# Mutating an antibody Fv against a Thiocapsa protein

The target is the Tat pathway signal sequence domain protein from Thiocapsa.

Target sequence: MNHRNLMQALLLLSIGTFTGIGSAQEIKLELNKMEPQPETKACRAYLVFDNSAGPAIEALQLDLILFDQAGVIVRRLAVDTAPLRAAKTTVKLFDIPVLDCADIRRILINEVLECRDAEGPQTDCIERLTLSTRAETQLVK

Starting Fv, numbered sequentially along each chain: VH: QVQLVQSGAEVKKPGSSVKVSCKASGGTFSDYSMHWVRQAPGQGLEWIGRIRPISDYTNYNQKFKGRATITADKSTSTAYMELSSLRSEDTAVYYCARNITPTDKDLDYWGQGTLVTVSS VL: QIQLTQSPSSLSASVGDRVTITCSASSSDINIYWYQQKPGKAPKAWIYYTKYLESGVPSRFSGSGSGTDYTLTISSLQPEDFATYYCQQRFGYPYTFGGGTKVEIK

Structure prediction before any mutation:
Amino acid sequence: MNHRNLMQALLLLSIGTFTGIGSAQEIKLELNKMEPQPETKACRAYLVFDNSAGPAIEALQLDLILFDQAGVIVRRLAVDTAPLRAAKTTVKLFDIPVLDCADIRRILINEVLECRDAEGPQTDCIERLTLSTRAETQLVK
Amino acid sequence: QVQLVQSGAEVKKPGSSVKVSCKASGGTFSDYSMHWVRQAPGQGLEWIGRIRPISDYTNYNQKFKGRATITADKSTSTAYMELSSLRSEDTAVYYCARNITPTDKDLDYWGQGTLVTVSS
Amino acid sequence: QIQLTQSPSSLSASVGDRVTITCSASSSDINIYWYQQKPGKAPKAWIYYTKYLESGVPSRFSGSGSGTDYTLTISSLQPEDFATYYCQQRFGYPYTFGGGTKVEIK
Repeated sequence: MNHRNLMQALLLLSIGTFTGIGSAQEIKLELNKMEPQPETKACRAYLVFDNSAGPAIEALQLDLILFDQAGVIVRRLAVDTAPLRAAKTTVKLFDIPVLDCADIRRILINEVLECRDAEGPQTDCIERLTLSTRAETQLVK
Repeated sequence: QVQLVQSGAEVKKPGSSVKVSCKASGGTFSDYSMHWVRQAPGQGLEWIGRIRPISDYTNYNQKFKGRATITADKSTSTAYMELSSLRSEDTAVYYCARNITPTDKDLDYWGQGTLVTVSS
Repeated sequence: QIQLTQSPSSLSASVGDRVTITCSASSSDINIYWYQQKPGKAPKAWIYYTKYLESGVPSRFSGSGSGTDYTLTISSLQPEDFATYYCQQRFGYPYTFGGGTKVEIK
């Protein structure tokens, strides 16, 4: 618990040492690899989700927009990345049909179309996502 | 190879309920959604809802919310769809269907369908 | 929710004809999925991501579209292609299907 935010606890109620920092749990999403699939001419993306601190995610659907090397939109995909188990790193794969991996400069998470945990729908999942990439392809939100 | 095998045809009276089963084999049952789709005689396809078996999370077409209940039994790799307060317009073939990848791809695998007839 | 309007609802065609089926969406720039269904059978996945053929689908089939307008085209109709074709969107809940287009023998 980060105690620097104790001043946000307006309800300095003795039992409520819970700060104004909600349970917004970071989900680390790394674009680990973009791998050509010669037989299908697809580009396989490897997404690594580190959900080590947050609750299990029962639904997580991402609106992905892909940009080519000239910065022009070439694909829009709704990708279902759930489930993500609690306290676990999970690898999710998806294939981008008929597109060379080298032609994809950037992947934008444009919107979180659905996000649910055991408490029901969540509206803050875009803010929970912390993005990184080990590929030359950029991953942004 | 993923296969979906559904329970047999049923004849029901108005006001009763029906529970259709869908047993999956091959692939991972728990991690991917199972969908239910129906088709009335001579009509098109209508999505009822889905379940993610790992978490029992469900999402329903609002048209069926309150009457449809979708469940899953991970130990038997079987999904169920129960429809209550049956009416004659619920006469249809009920399909289970799924995909087994995280991609935004179509419903690749379909059960054989279960005819439910609602008549007096 | 996203509505899909297919047209025509039915058509009659001869073997060898070019057939075009349209699907109009109430939301822009979504991907459309096509299914083939024969009487008494479950639907079969046919075209995904608007334009890519499922495995085993003959090359005489093609899909295209952007914005709100999508098509399935059969370049030279064959006897086994007489079926009903449905478009689907899976971009937003509830998932919805078009009303279907029945392709019949003339």

All structures and changes in binding described here are computed predictions, not measurements.

## 1. VL N31Q

VL N31 in CDR-L1 hydrogen-bonds to the backbone of target R76. What does a longer amide do?

Predicted affinity is lower than for the starting Fv, the current lead. The mutant cannot be placed reliably, but the extra methylene may spoil the bond's geometry.

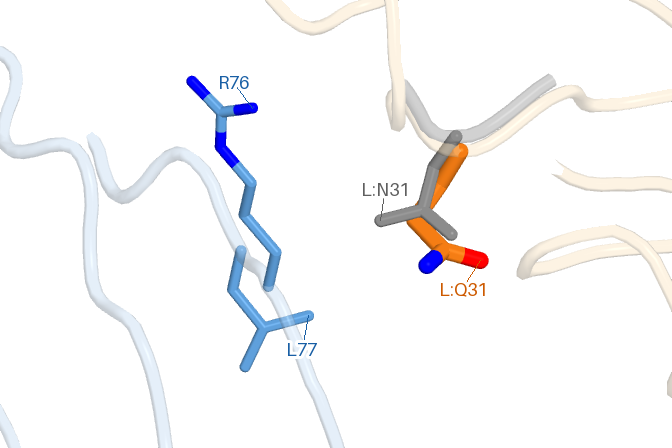
VL N31Q beside target R76 and L77, with the old side chain gray, the new one orange and target residues blue. Throughout, dashed lines are the polar contacts of just the one model drawn; only those that persist from model to model count as bonds in the text.

## 2. VL Y93F

VL Y93 in CDR-L3 rests against target E114. What happens without its hydroxyl?

The mutation is predicted to be deleterious. Its contacts are uncertain, though a polar tip may suit this acidic neighbor better than a bare ring.

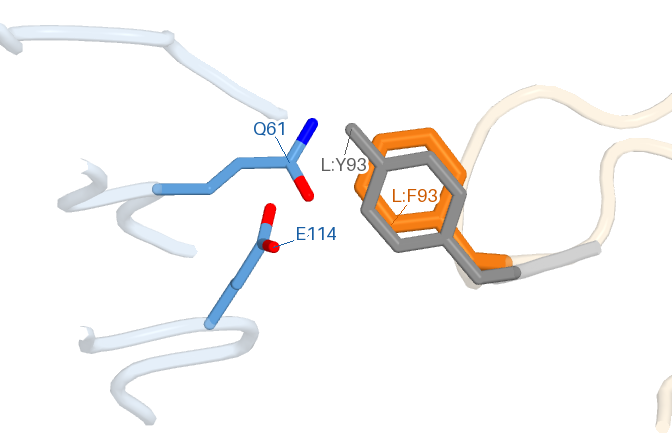
VL Y93F with target Q61 and E114.

## 3. VH I54R

VH I54 in CDR-H2 has no consistent target contact. How does arginine fare here?

It is expected to reduce affinity. No dependable model of the complex emerges, so the cause stays open.

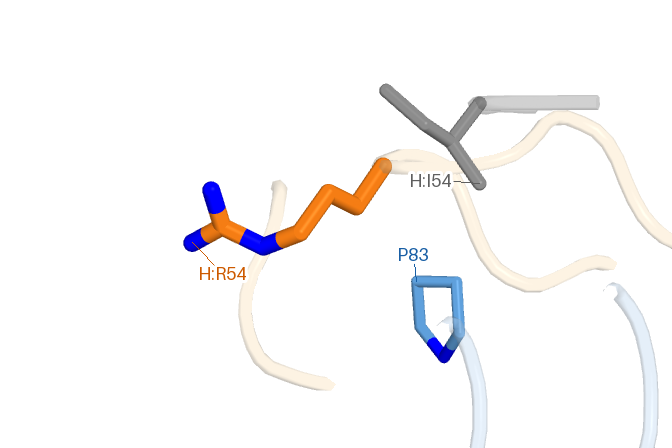
VH I54R near target P83.

## 4. VH R50H

VH R50 in CDR-H2 only grazes target D80. What if histidine takes its place?

Predicted affinity is lower. The binding geometry is unresolved, but a shorter, mostly uncharged residue probably complements the aspartate less well.

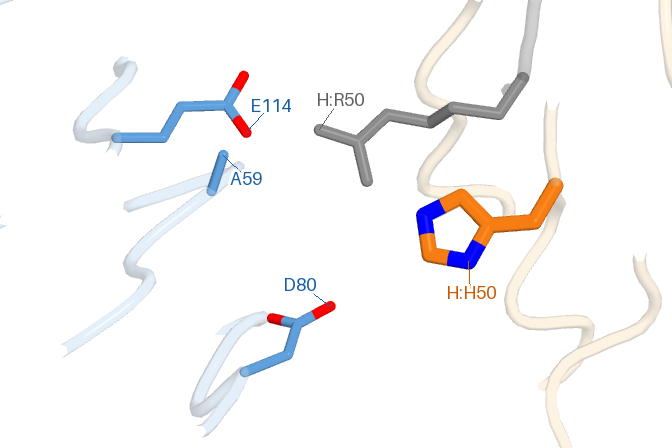
VH R50H with target A59, D80 and E114.

## 5. VH Y57V

VH Y57 in CDR-H2 lies against target E58, A59 and R116 and hydrogen-bonds to E114. How does valine compare?

Valine is predicted to be deleterious. Although the mutant's placement is uncertain, this small side chain cannot hydrogen-bond and probably covers less surface.

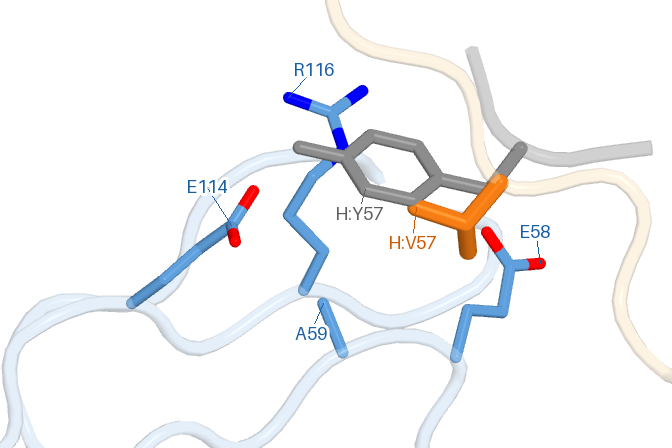
VH Y57V laid onto the earlier design's pose, with target E58, A59, E114 and R116.

## 6. VH P102V

VH P102 in CDR-H3 touches target L93. What follows from exchanging it for valine?

The exchange is expected to reduce affinity. There is no trustworthy structure to inspect, but proline's backbone constraint may help shape the loop.

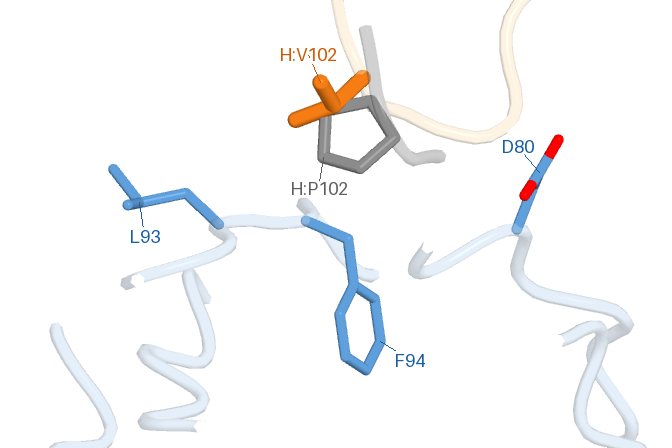
VH P102V with target D80, L93 and F94.

## 7. VH S55N

VH S55 in CDR-H2 makes no lasting contact with the target. What does asparagine change?

Predicted affinity is much higher, and this mutant becomes the current lead. VH N55 hydrogen-bonds to the backbone of target E58 and meets P83. Nearby, VH R52 gains packing against target A82 and P83, while VH Y57 loses its packing against target E58. The amide probably reaches a backbone partner too distant for serine.

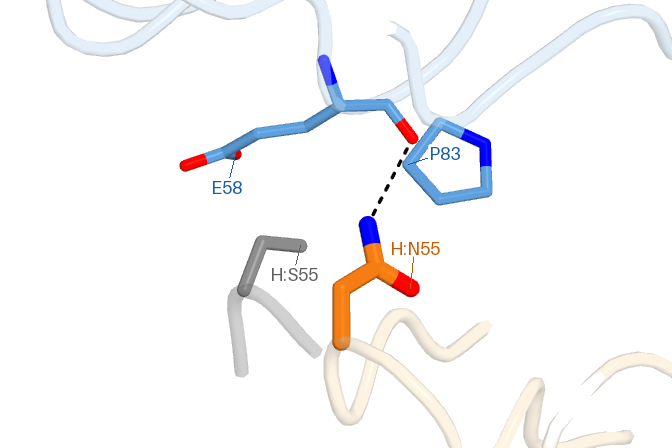
VH S55N with target E58 and P83.

## 8. VL Y49S

VL Y49 in CDR-L2 sits against target L77 and P97. What is the effect of serine?

The mutation is predicted to be deleterious relative to the current lead. Serine keeps no regular target contact, and VH R52 rearranges with a net loss of contacts. This nonpolar patch likely needs a large side chain to cover it.

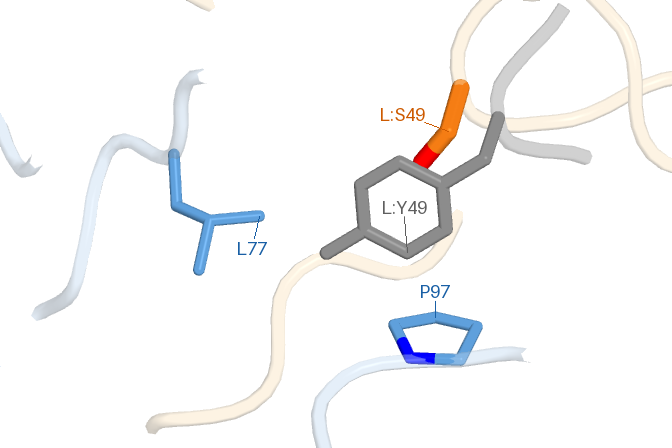
VL Y49S with target L77 and P97.

## 9. VH K105L

VH K105 in CDR-H3 has no stable partner on the target. How does leucine do?

Leucine is expected to enhance affinity greatly, and joins VH S55N in the current lead. It contacts target A42, while VL Y49 gains packing against target R75 and a hydrogen bond to the R76 backbone. VL N31 loses its bond to that backbone, and VL Y48 and Y52 give up some packing. A nonpolar side chain may be easier to bury here than a charged one.

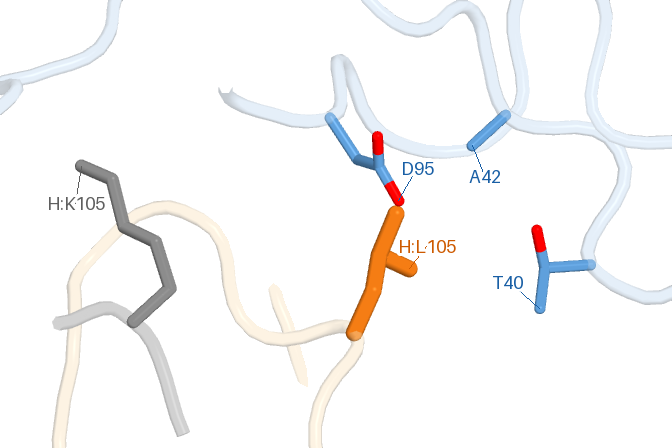
VH K105L with target T40, A42 and D95, the old binder laid onto the new pose.

## 10. VH L107G

VH L107 in CDR-H3 does not consistently engage the target. What if its side chain is removed?

Predicted affinity is lower. Glycine finds no partner either, and VH L105 gains contact with target L77, so the contacts do not explain the loss. The loop may become too flexible.

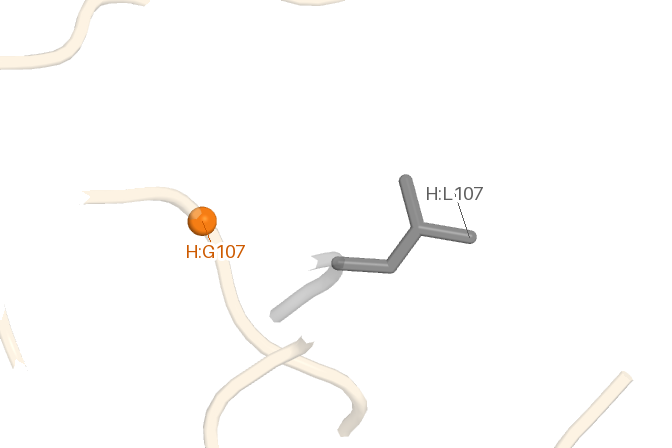
VH L107G, the old binder laid onto the new pose, with no target residue close enough to draw.

## 11. VL Y93L

In the current lead, VL Y93 just brushes target Q61 and E114. How does leucine compare?

It is expected to reduce affinity. The same faint contacts remain and offer no explanation. Since phenylalanine also fares worse, tyrosine's hydroxyl may matter.

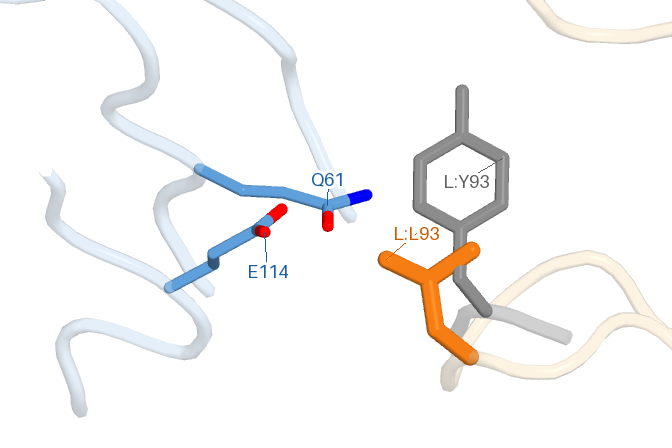
VL Y93L with target Q61 and E114.

## 12. VH R52I

VH R52 in CDR-H2 forms a salt bridge with target D80, hydrogen-bonds to the E58 backbone and lies along A82 and P83. What does isoleucine do here?

The mutation is predicted to be strongly deleterious. Isoleucine retains none of these contacts. VH N55 also loses its bond to target E58, and VH Y57 its packing against target E114. Arginine's reach and charge appear to anchor the loop.

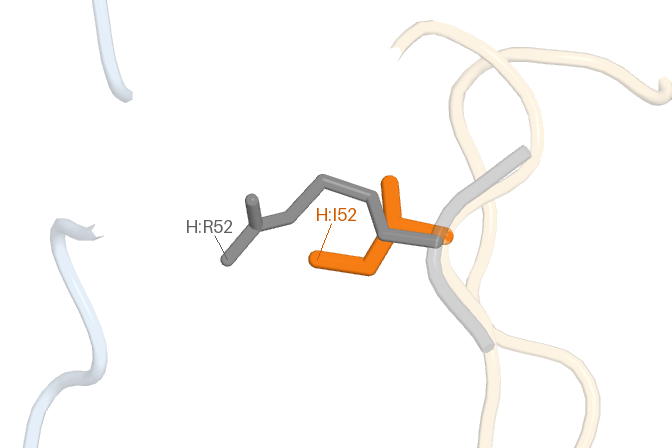
VH R52I, the old binder laid onto the new pose, with no target residue near enough to show.

## 13. VL F91Y

VL F91 in CDR-L3 nestles among target D63, R76, A78 and L113. What comes of adding a hydroxyl?

Predicted affinity is much lower. Tyrosine hydrogen-bonds to target D63 and R76 but no longer packs against A78. The new bonds may not repay the cost of stripping water from polar groups and shifting the ring.

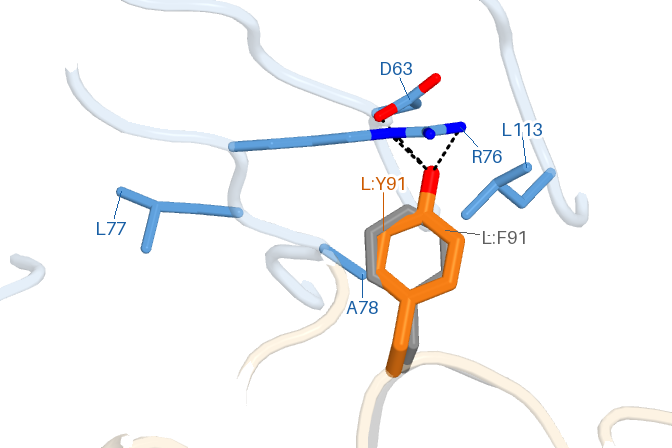
VL F91Y among target D63, R76, L77, A78 and L113.

## 14. VH R50Y

In the current lead, VH R50 forms a salt bridge with target D80. What happens with tyrosine?

This is expected to reduce affinity sharply. Tyrosine only skims target D80, and VH T103 loses contact with target F94. Together with the histidine mutant, this suggests that the position needs positive charge.

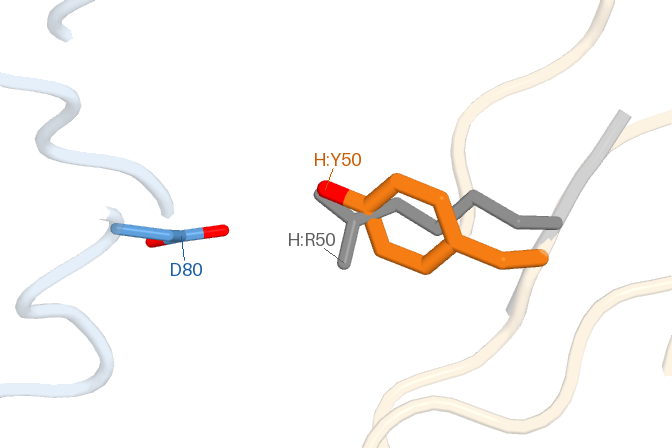
VH R50Y beside target D80.

## 15. VH N99F

VH N99 in CDR-H3 lacks any persistent target contact. What is the effect of phenylalanine?

The mutation is predicted to be beneficial and enters the current lead. The ring has no regular target partner either. However, VH P102 gains packing against target L77 and a backbone-to-backbone hydrogen bond with D95, and VH Y57 regains contact with target E58. The effect is probably indirect, perhaps through the shape of CDR-H3.

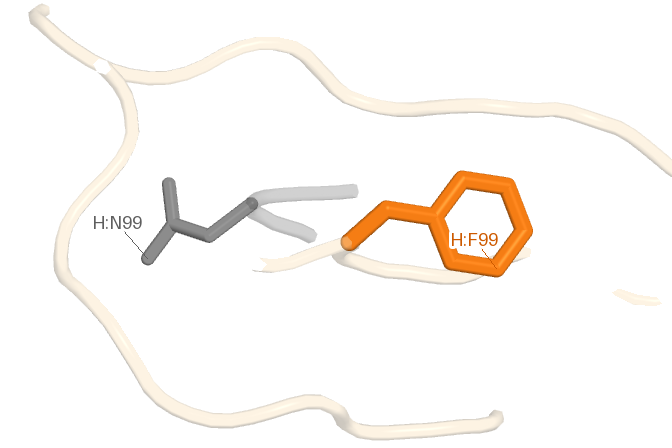
VH N99F, with no target residue within drawing distance.

## 16. VH P102I

VH P102 now touches target L77 and shares a backbone hydrogen bond with D95. How does isoleucine fare?

Predicted affinity is far lower. Isoleucine keeps these contacts and adds target V79, F94 and P97, while VH T103 loses its packing against target D80. As with valine, proline's constraint on the loop may be what is missing, and extra packing does not compensate.

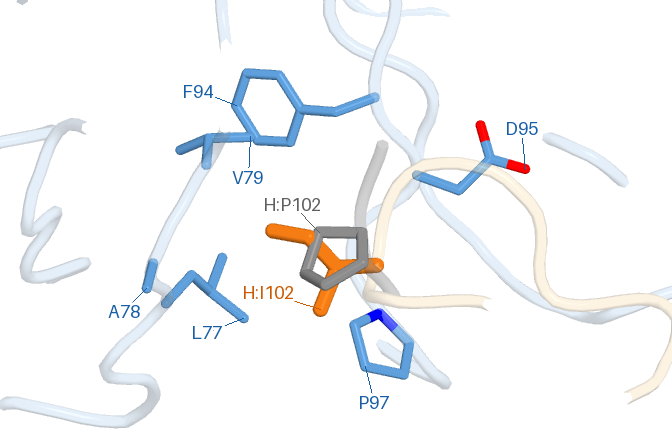
VH P102I with target L77, A78, V79, F94, D95 and P97.

## The final design and what the target wants

The best design is mutant 15, carrying VH S55N/N99F/K105L. Its predicted affinity is much higher than that of the starting Fv, and its interface is modelled with confidence.

Final sequence: VH: QVQLVQSGAEVKKPGSSVKVSCKASGGTFSDYSMHWVRQAPGQGLEWIGRIRPINDYTNYNQKFKGRATITADKSTSTAYMELSSLRSEDTAVYYCARFITPTDLDLDYWGQGTLVTVSS VL: QIQLTQSPSSLSASVGDRVTITCSASSSDINIYWYQQKPGKAPKAWIYYTKYLESGVPSRFSGSGSGTDYTLTISSLQPEDFATYYCQQRFGYPYTFGGGTKVEIK

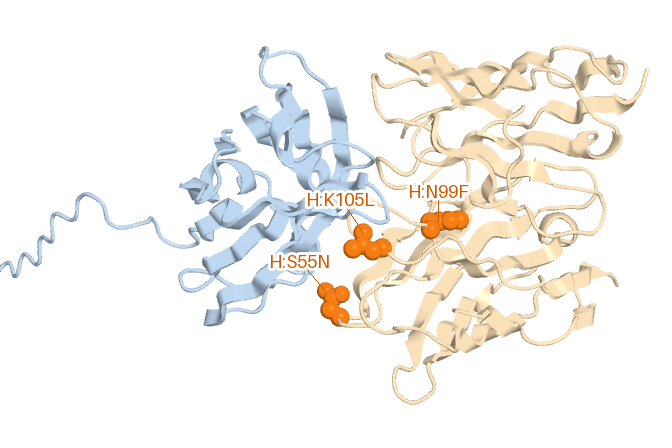
The final complex, with the target pale blue, the binder pale orange and side chains that differ from the start as orange spheres.

In CDR-H2, the predictions favor arginines at VH 50 and 52 to pair with target D80, asparagine at VH 55 to reach the target E58 backbone, and tyrosine at VH 57 to cover the surface around target A59 and bond to E114.

In CDR-H3, they favor proline at VH 102 and leucine at VH 105, which rests against target D95 in the final model. Bulky nonpolar residues are preferred at VH 99 and 107, possibly to support the loop.

The light chain does best with aromatics along the target strand from R75 to A78: tyrosine at VL 49 and phenylalanine, with no hydroxyl, at VL 91. VL N31 and Y93 are also preferred to the replacements tried.

The predictions argue against removing the charges facing target D80, shrinking the contacting tyrosines, loosening CDR-H3 or putting arginine at VH 54. They also caution against judging by contacts alone, since VL F91Y and VH P102I both form new ones yet have much lower predicted affinity.